# Substitutions in a minibinder against a STAS/SEC14 domain-containing protein

The target is a STAS/SEC14 domain-containing protein from Alphaproteobacteria.

Target sequence: MSLVSGIKLVNSSGYDQHLFGASGRMNIDEYFSWEWKELANKSCLYVAPQGTADNKRWIAFFEQVADSFPDGDAFVIVDVRGIEEKIDLEGFKGIIDILKRHGAESAHFAVITTDQFHKLTADIFQRLATASGFNLSIVVFLSEDSATDWLIEEIEKH

Starting binder: MTVDELKALLSEEGLEDLIKRYKEYAKYKVKKAKEEGKSKELIEFYESQANKSGFRDYLASFVN

Predicted complex (target, then binder):
């Protein structure tokens, strides 16, 4: 699948943010492919790690993109097929804390994977978020089409 | 949310079963990752998840 890069981040100083924002911090362009897609009139994030991801990489990614979510709700498609995914409960908590800090009142993750371990992880994440009072929906799919269909339904329930 | 409210919400049988399945599947993933020649870092990750202790106490701390 070809990612269409129709969104470019340009800061007001005209500097390339990659050259100056990466000093001592992770450059997410090297570890993630992502784009913003409109589904049912809502801006949604499609993201796929390149090769592998862990707590630190996922946290760095969301720290750098969280300001771009529309107010209130985060809608995300995550494709982890064919990568070495090493996120655990601490990484998940870090992501949710980031989203909450940036104003999210709910988050909806469609995770594309063929790995049952990812489903078990998602089920635990869901339980933790419910216990903390944060409105999280995290569901696993085998295909992008089914993930997209579900996410559209979630947006329309809004 | 209090720790007691967390315990009631997560029901002991449902959460404990989910954690048990998670750890057992992590053990299986250790074996499969070794057979498939996956990275040392991935194998160590699955080992850490399979051997994770204090899940109940860790989950309760998540509320605070």
């Amino acid at each position: 699948m070809s990612l269409v890069s129709g969104i470019k981040l340009v800061n007001s100083s005209g500097y390339d943010q990659h050259l100056f924002g990466a000093s001592g911090r992770m450059n997410i362009d090297e570890y993630f492919s992502w784009e913003w897609k409109e589904l049912a009139n809502k801006s949604c994030l499609y993201v796929a790690p390149q090769g592998t991801a862990d707590n630190k990489r996922w946290i760095a990614f969301f720290e750098q993109v969280a300001d771009s979510f529309p107010d209130g709700d985060a809608f995300v498609i995550v494709d982890v097929r064919g990568i070495e995914e090493k996120i655990d409960l601490e990484g998940f908590k870090g992501i949710i804390d980031i989203l909450k800090r940036h104003g999210a009142e709910s988050a909806h993750f469609a995770v594309i994977t063929t790995d049952q371990f990812h489903k078990l992880t998602a089920d635990i994440f869901q339980r933790l978020a419910t216990a903390s009072g944060f409105n999280l929906s995290i569901v696993v799919f085998l295909s992008e089409d089914s993930a997209t269909d579900w996410l559209i339904e979630e947006i329309e329930k809004h | 949310m209090t720790v007691d409210e967390l315990k009631a919400l997560l029901s002991e049988e449902g959460l404990e079963d989910l954690i048990k399945r998670y750890k057992e599947y992590a053990k299986y993933k250790v074996k499969k990752a070794k057979e498939e020649g996956k990275s040392k870092e991935l194998i160590e990750f699955y080992e850490s998840q399979a051997n994770k202790s204090g899940f109940r106490d860790y989950l309760a701390s998540f509320v605070n």

All structures and outcomes here are computed predictions, untested by experiment.

## 1. F45N and F55I

The binder's Phe45 (helix 3) contacts target Lys86, Ile87 and Phe117, and its Phe55 (helix 4) meets target Leu89. With F45N and F55I, predicted affinity falls sharply. Neither new residue holds a contact and the binder shifts, suggesting that at least one ring anchors it.

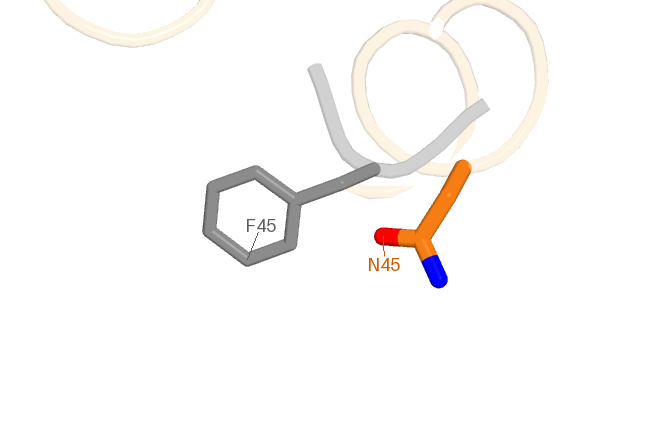
F45N, with the old binder overlaid on the new pose (old side chain gray, new orange); target residues, blue in other close-ups, are too distant to appear. Each close-up shows one of several predicted models, with close polar atoms joined by dashes; a bond that most other predictions lack is treated as absent in the text.

## 2. L10Q and Y58Q

Binder Leu10 (helix 1) has no stable contact, while Tyr58 (helix 4) touches target Leu89 and Glu90, hydrogen-bonding to the latter's backbone. Introduced together, L10Q and Y58Q produce a predicted gain in binding and are carried forward. Gln10 reaches target Thr130, and Gln58 retains only Leu89. New contacts elsewhere, including binder Phe55 with target Ile124, may reflect better seating.

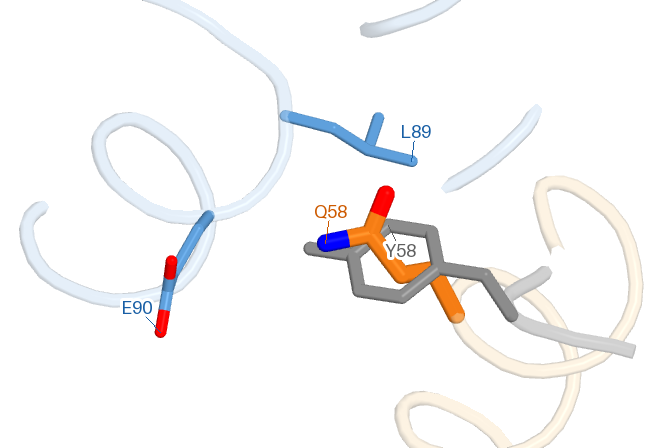
Y58Q beside target Leu89 and Glu90.

## 3. L9F, Y22N and A26G

Binder Leu9 (helix 1) contacts target Asp123 and Arg127. In helix 2, Tyr22 covers target Phe117, Leu120, Thr121 and Ile124, and Ala26 meets Phe117. If L9F, Y22N and A26G are introduced, binding is expected to weaken greatly. Phe9 disengages, Asn22 loses Thr121, and Gly26 only grazes Phe117. Poorer coverage of this largely nonpolar patch is a plausible cause.

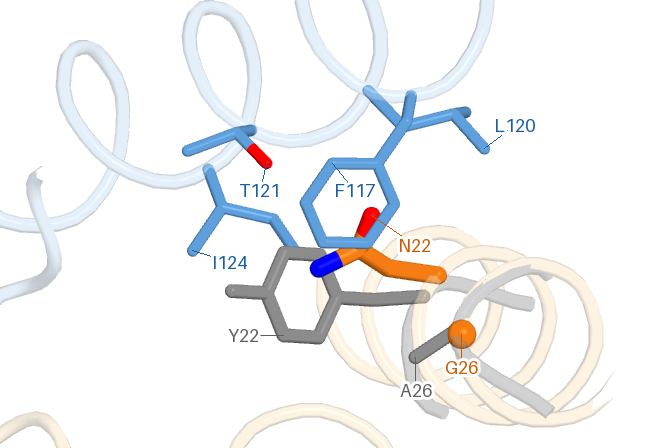
Y22N and A26G with target Phe117, Leu120, Thr121 and Ile124.

## 4. E5Q, F45V and V63L

Binder Glu5 (helix 1) and Val63 (C-terminal tail) brush target Lys119 and Ala131, respectively, while Phe45 contacts Lys86, Ile87 and Phe117. Versus the parent sequence, the E5Q/F45V/V63L variant is predicted to bind far more weakly. It cannot be placed reliably on the target, so contacts offer no explanation, although losing the Phe45 ring is again suspect.

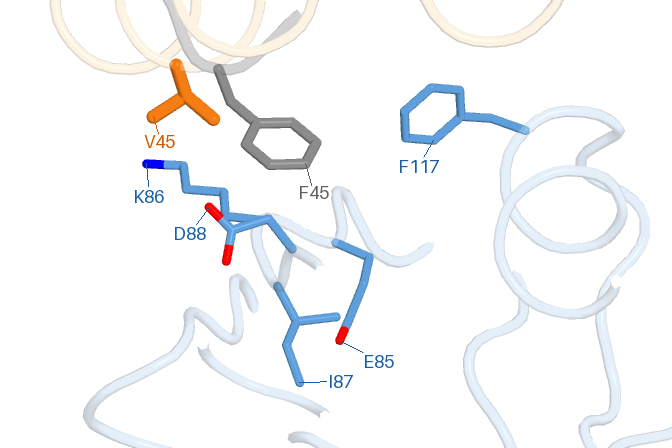
F45V near target Glu85 to Asp88 and Phe117.

## 5. E41N and L42P

In binder helix 3, Glu41 grazes target Lys86, and Leu42 lies against Glu84 and Lys86. With E41N and L42P, modelled affinity drops steeply. Asn41 hydrogen-bonds to Lys86, but Pro42 retains only Glu84, and binder Ser39 and Gln49 lose hydrogen bonds to the target. Proline probably distorts the helix.

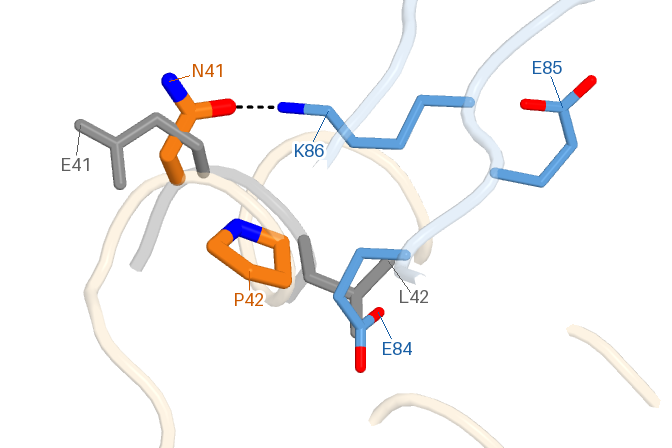
L42P and E41N beside target Glu84, Glu85 and Lys86.

## 6. S48K, K52E and F62W

Binder Ser48 (helix 3) and Lys52 (helix 4) lack stable contacts, while Phe62 (helix 4) touches target Lys93 and Leu128. Together, S48K, K52E and F62W improve predicted binding and enter the parent sequence. Lys48 forms a salt bridge with target Asp88, and Glu52 stays unengaged. Trp62 adds target Phe125, Ala129 and Ser132 and hydrogen-bonds to the Leu89 backbone. Both the charge pair and the larger ring plausibly contribute.

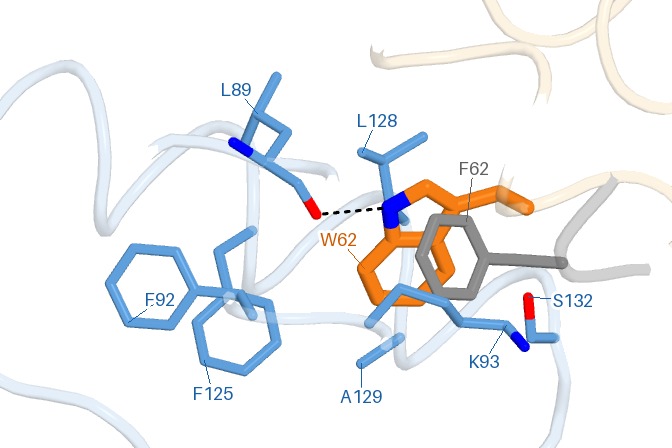
F62W among target Leu89, Phe92, Lys93, Phe125, Leu128, Ala129 and Ser132.

## 7. L15F and Y22F

In binder helix 2, Leu15 contacts target Arg127, and Tyr22 covers Phe117, Leu120, Thr121 and Ile124. If L15F and Y22F are introduced, binding is expected to improve, and both are carried forward. Each keeps its predecessor's partners. Phe15 may stack favorably against the arginine, and Phe22 may avoid burying a hydroxyl, but their effects are not separated.

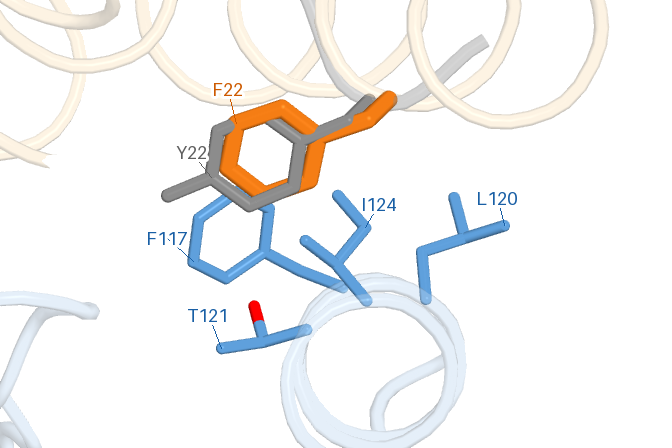
Y22F against target Phe117, Leu120, Thr121 and Ile124.

## 8. R21Q and F55Y

Binder Arg21 (helix 2) rests on target Leu120, and Phe55 on Leu89 and Ile124. The R21Q/F55Y variant is predicted to bind about as well as the parent sequence, which is retained. Gln21 only skims Leu120, and Tyr55 loses Ile124, so these contacts appear secondary.

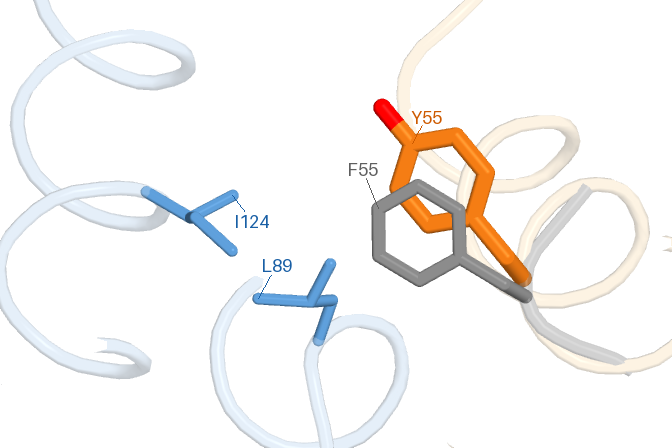
F55Y with target Leu89 and Ile124.

## 9. G14W, Y46I and S61K

Binder Gly14, in a loop, brushes target Arg127; Tyr46 (helix 3) contacts Phe117, and Ser61 (helix 4) meets Glu90. With G14W, Y46I and S61K, predicted affinity decreases sharply. Trp14 reaches target Ala131, but Ile46 disengages and Lys61 only grazes Glu90 and Lys93. The cause may be reduced packing around Phe117 or a loop that needs glycine's flexibility.

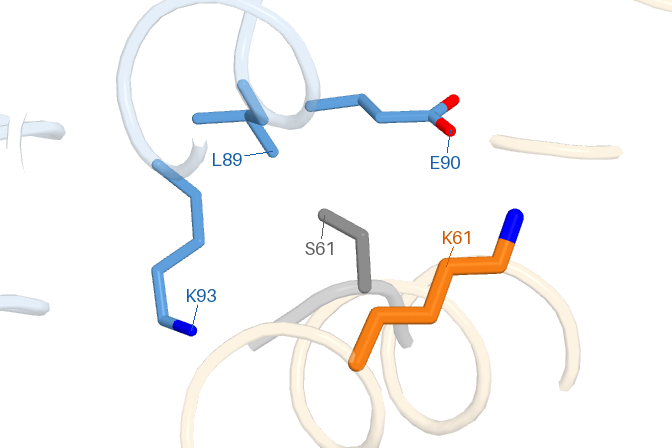
S61K near target Leu89, Glu90 and Lys93.

## 10. L9M and E12Q

Binder Leu9 now contacts target Arg127, Leu128 and Ala131, and Glu12, in the following loop, forms a salt bridge with Arg127. L9M and E12Q produce no net change in predicted binding and are not kept. Met9, similarly nonpolar, preserves Leu9's partners. Gln12 gives up the salt bridge, which therefore seems dispensable.

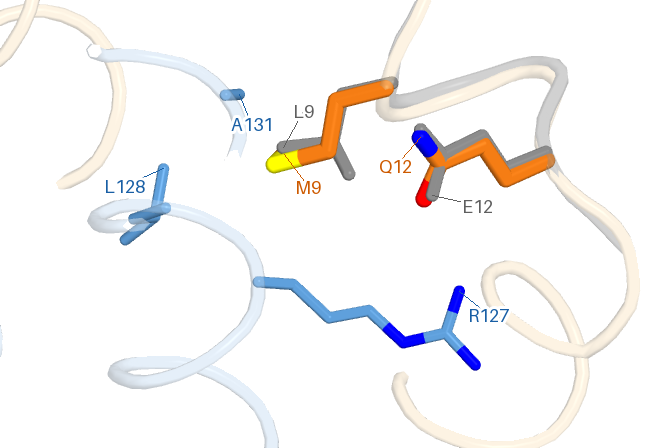
L9M and E12Q beside target Arg127, Leu128 and Ala131.

## 11. G14F and Q58Y

Binder Gly14 lies at the edge of target Arg127, while Gln58 now contacts Asp88 and Leu89 and hydrogen-bonds to the Leu89 backbone. If G14F and Q58Y are introduced, binding is expected to weaken greatly. Phe14 adds no contact, and Tyr58 loses Asp88 and the hydrogen bond. The result fits both a preference for glutamine at 58 (step 2) and an intolerance of bulk at 14 (step 9).

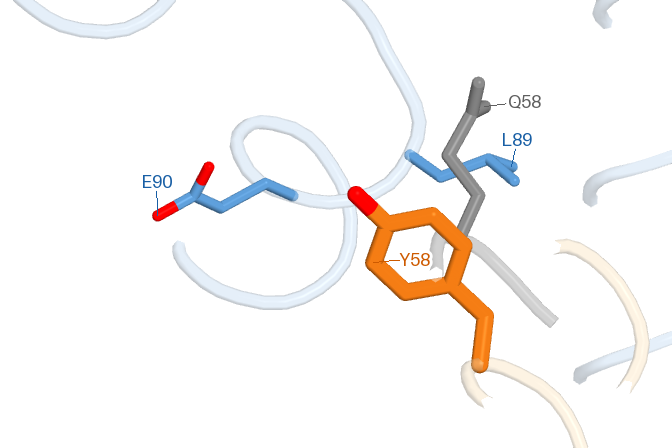
Q58Y near target Leu89 and Glu90, with the old binder overlaid on the new pose.

## 12. L42H and W62I

Binder Leu42 touches target Glu84 and Lys86. Trp62 contacts target Phe92, Lys93, Phe125, Leu128, Ala129 and Ser132 and hydrogen-bonds to the Leu89 backbone. Versus the parent sequence, the L42H/W62I variant is probably the weaker binder. His42 keeps its partners and adds a hydrogen bond to target Thr52, whereas Ile62 retains only Lys93 and Leu128. An underfilled tryptophan site is the likelier cause.

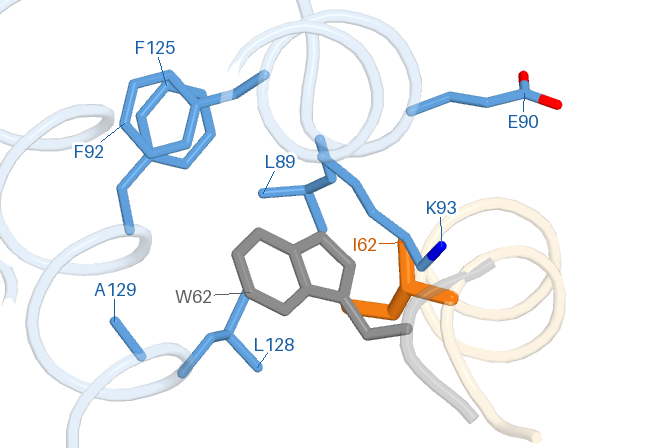
W62I with target Leu89, Phe92, Lys93, Phe125, Leu128 and Ala129.

## 13. M1R, F22I and F45L

The binder's N-terminal Met1 contacts target Ala131 and Ser132. Phe22 covers Phe117, Leu120, Thr121 and Ile124, and Phe45 spans Lys86 to Asp88 and Phe117. With M1R, F22I and F45L, computed affinity falls steeply. Arg1 disengages, Ile22 loses Thr121, and Leu45 keeps only Lys86. Aliphatic side chains seem unable to match the rings' reach.

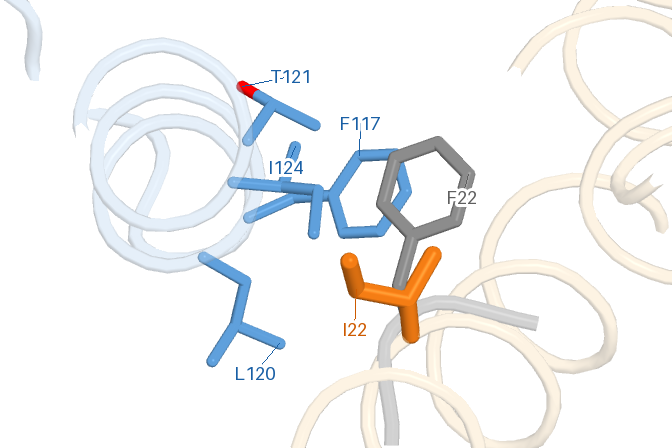
F22I against target Phe117, Leu120, Thr121 and Ile124.

## 14. M1F and F15Y

Binder Met1 lies on target Ala131 and Ser132, and Phe15 on Arg127. M1F and F15Y produce a predicted loss in binding. Phe1 adds target Leu128 and Tyr15 keeps Arg127, so local contacts do not explain the loss, though binder Arg21, Phe45 and Phe55 each lose a partner.

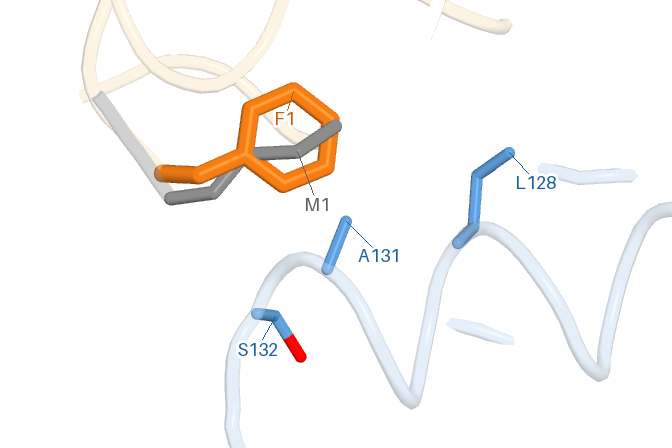
M1F beside target Leu128, Ala131 and Ser132.

## 15. E41Q and F45Y

Binder Glu41 contacts target Lys86, and Phe45 spans Lys86 to Asp88 and Phe117. If E41Q and F45Y are introduced, binding is expected to stay about the same, and the parent sequence stands. Gln41 keeps Lys86. Tyr45 loses Asp88 but hydrogen-bonds to the target's Ile87 backbone. Alongside steps 1, 4 and 13, this suggests that the aromatic ring is what matters.

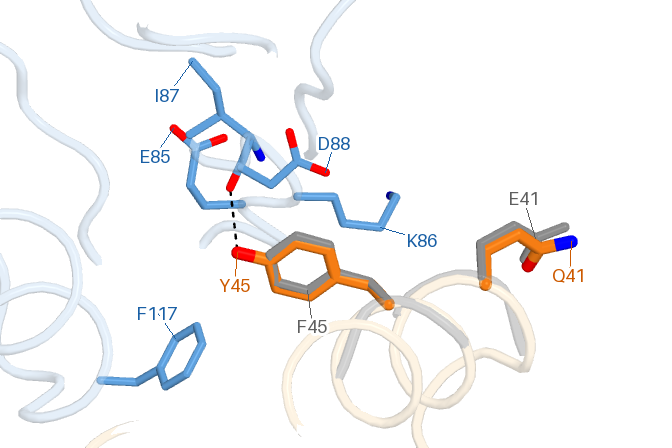
F45Y and E41Q with target Glu85 to Asp88 and Phe117.

## 16. L42E and F55L

Binder Leu42 touches target Glu84 and Lys86, and Phe55 touches Leu89 and Ile124. The L42E/F55L variant probably binds about as well as the parent sequence and is not adopted. Glu42 sits near the like-charged Glu84, and Leu55 only brushes Leu89. This tolerance points toward F45N as the main problem in step 1.

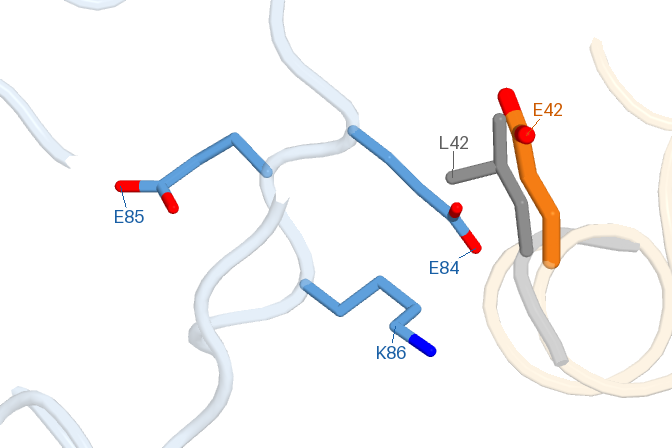
L42E beside target Glu84, Glu85 and Lys86.

## Final design and target preferences

The best design comes from step 7 and carries L10Q, L15F, Y22F, S48K, K52E, Y58Q and F62W. It is predicted to bind far better than the starting sequence, with a confidently modelled interface.

Final binder: MTVDELKALQSEEGFEDLIKRFKEYAKYKVKKAKEEGKSKELIEFYEKQANESGFRDQLASWVN

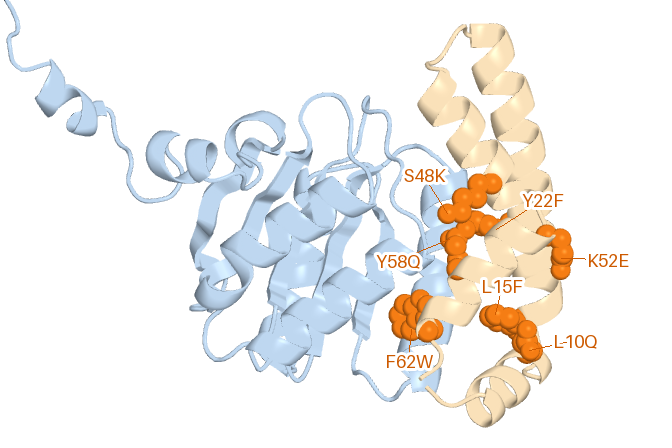
The final complex, with the target pale blue, the binder pale orange and side chains that differ from the start as orange spheres.

Although no substitution is tested alone, the predictions favor three aromatic anchors on the binder: phenylalanine at 22 against target Phe117, Leu120, Thr121 and Ile124; phenylalanine or tyrosine at 45 between the target's Lys86 loop and Phe117; and tryptophan at 62 between its Lys93 and Leu128 helices. Around these, they favor binder Lys48 opposite target Asp88, Gln58 at the Leu89 backbone, Phe15 against Arg127, and leucine or methionine at 9 near Leu128. Binder positions 12, 21, 41, 42 and 55 tolerate some variation. The predictions argue against nonaromatic residues at the anchors, proline at 42, and bulky replacements for Gly14.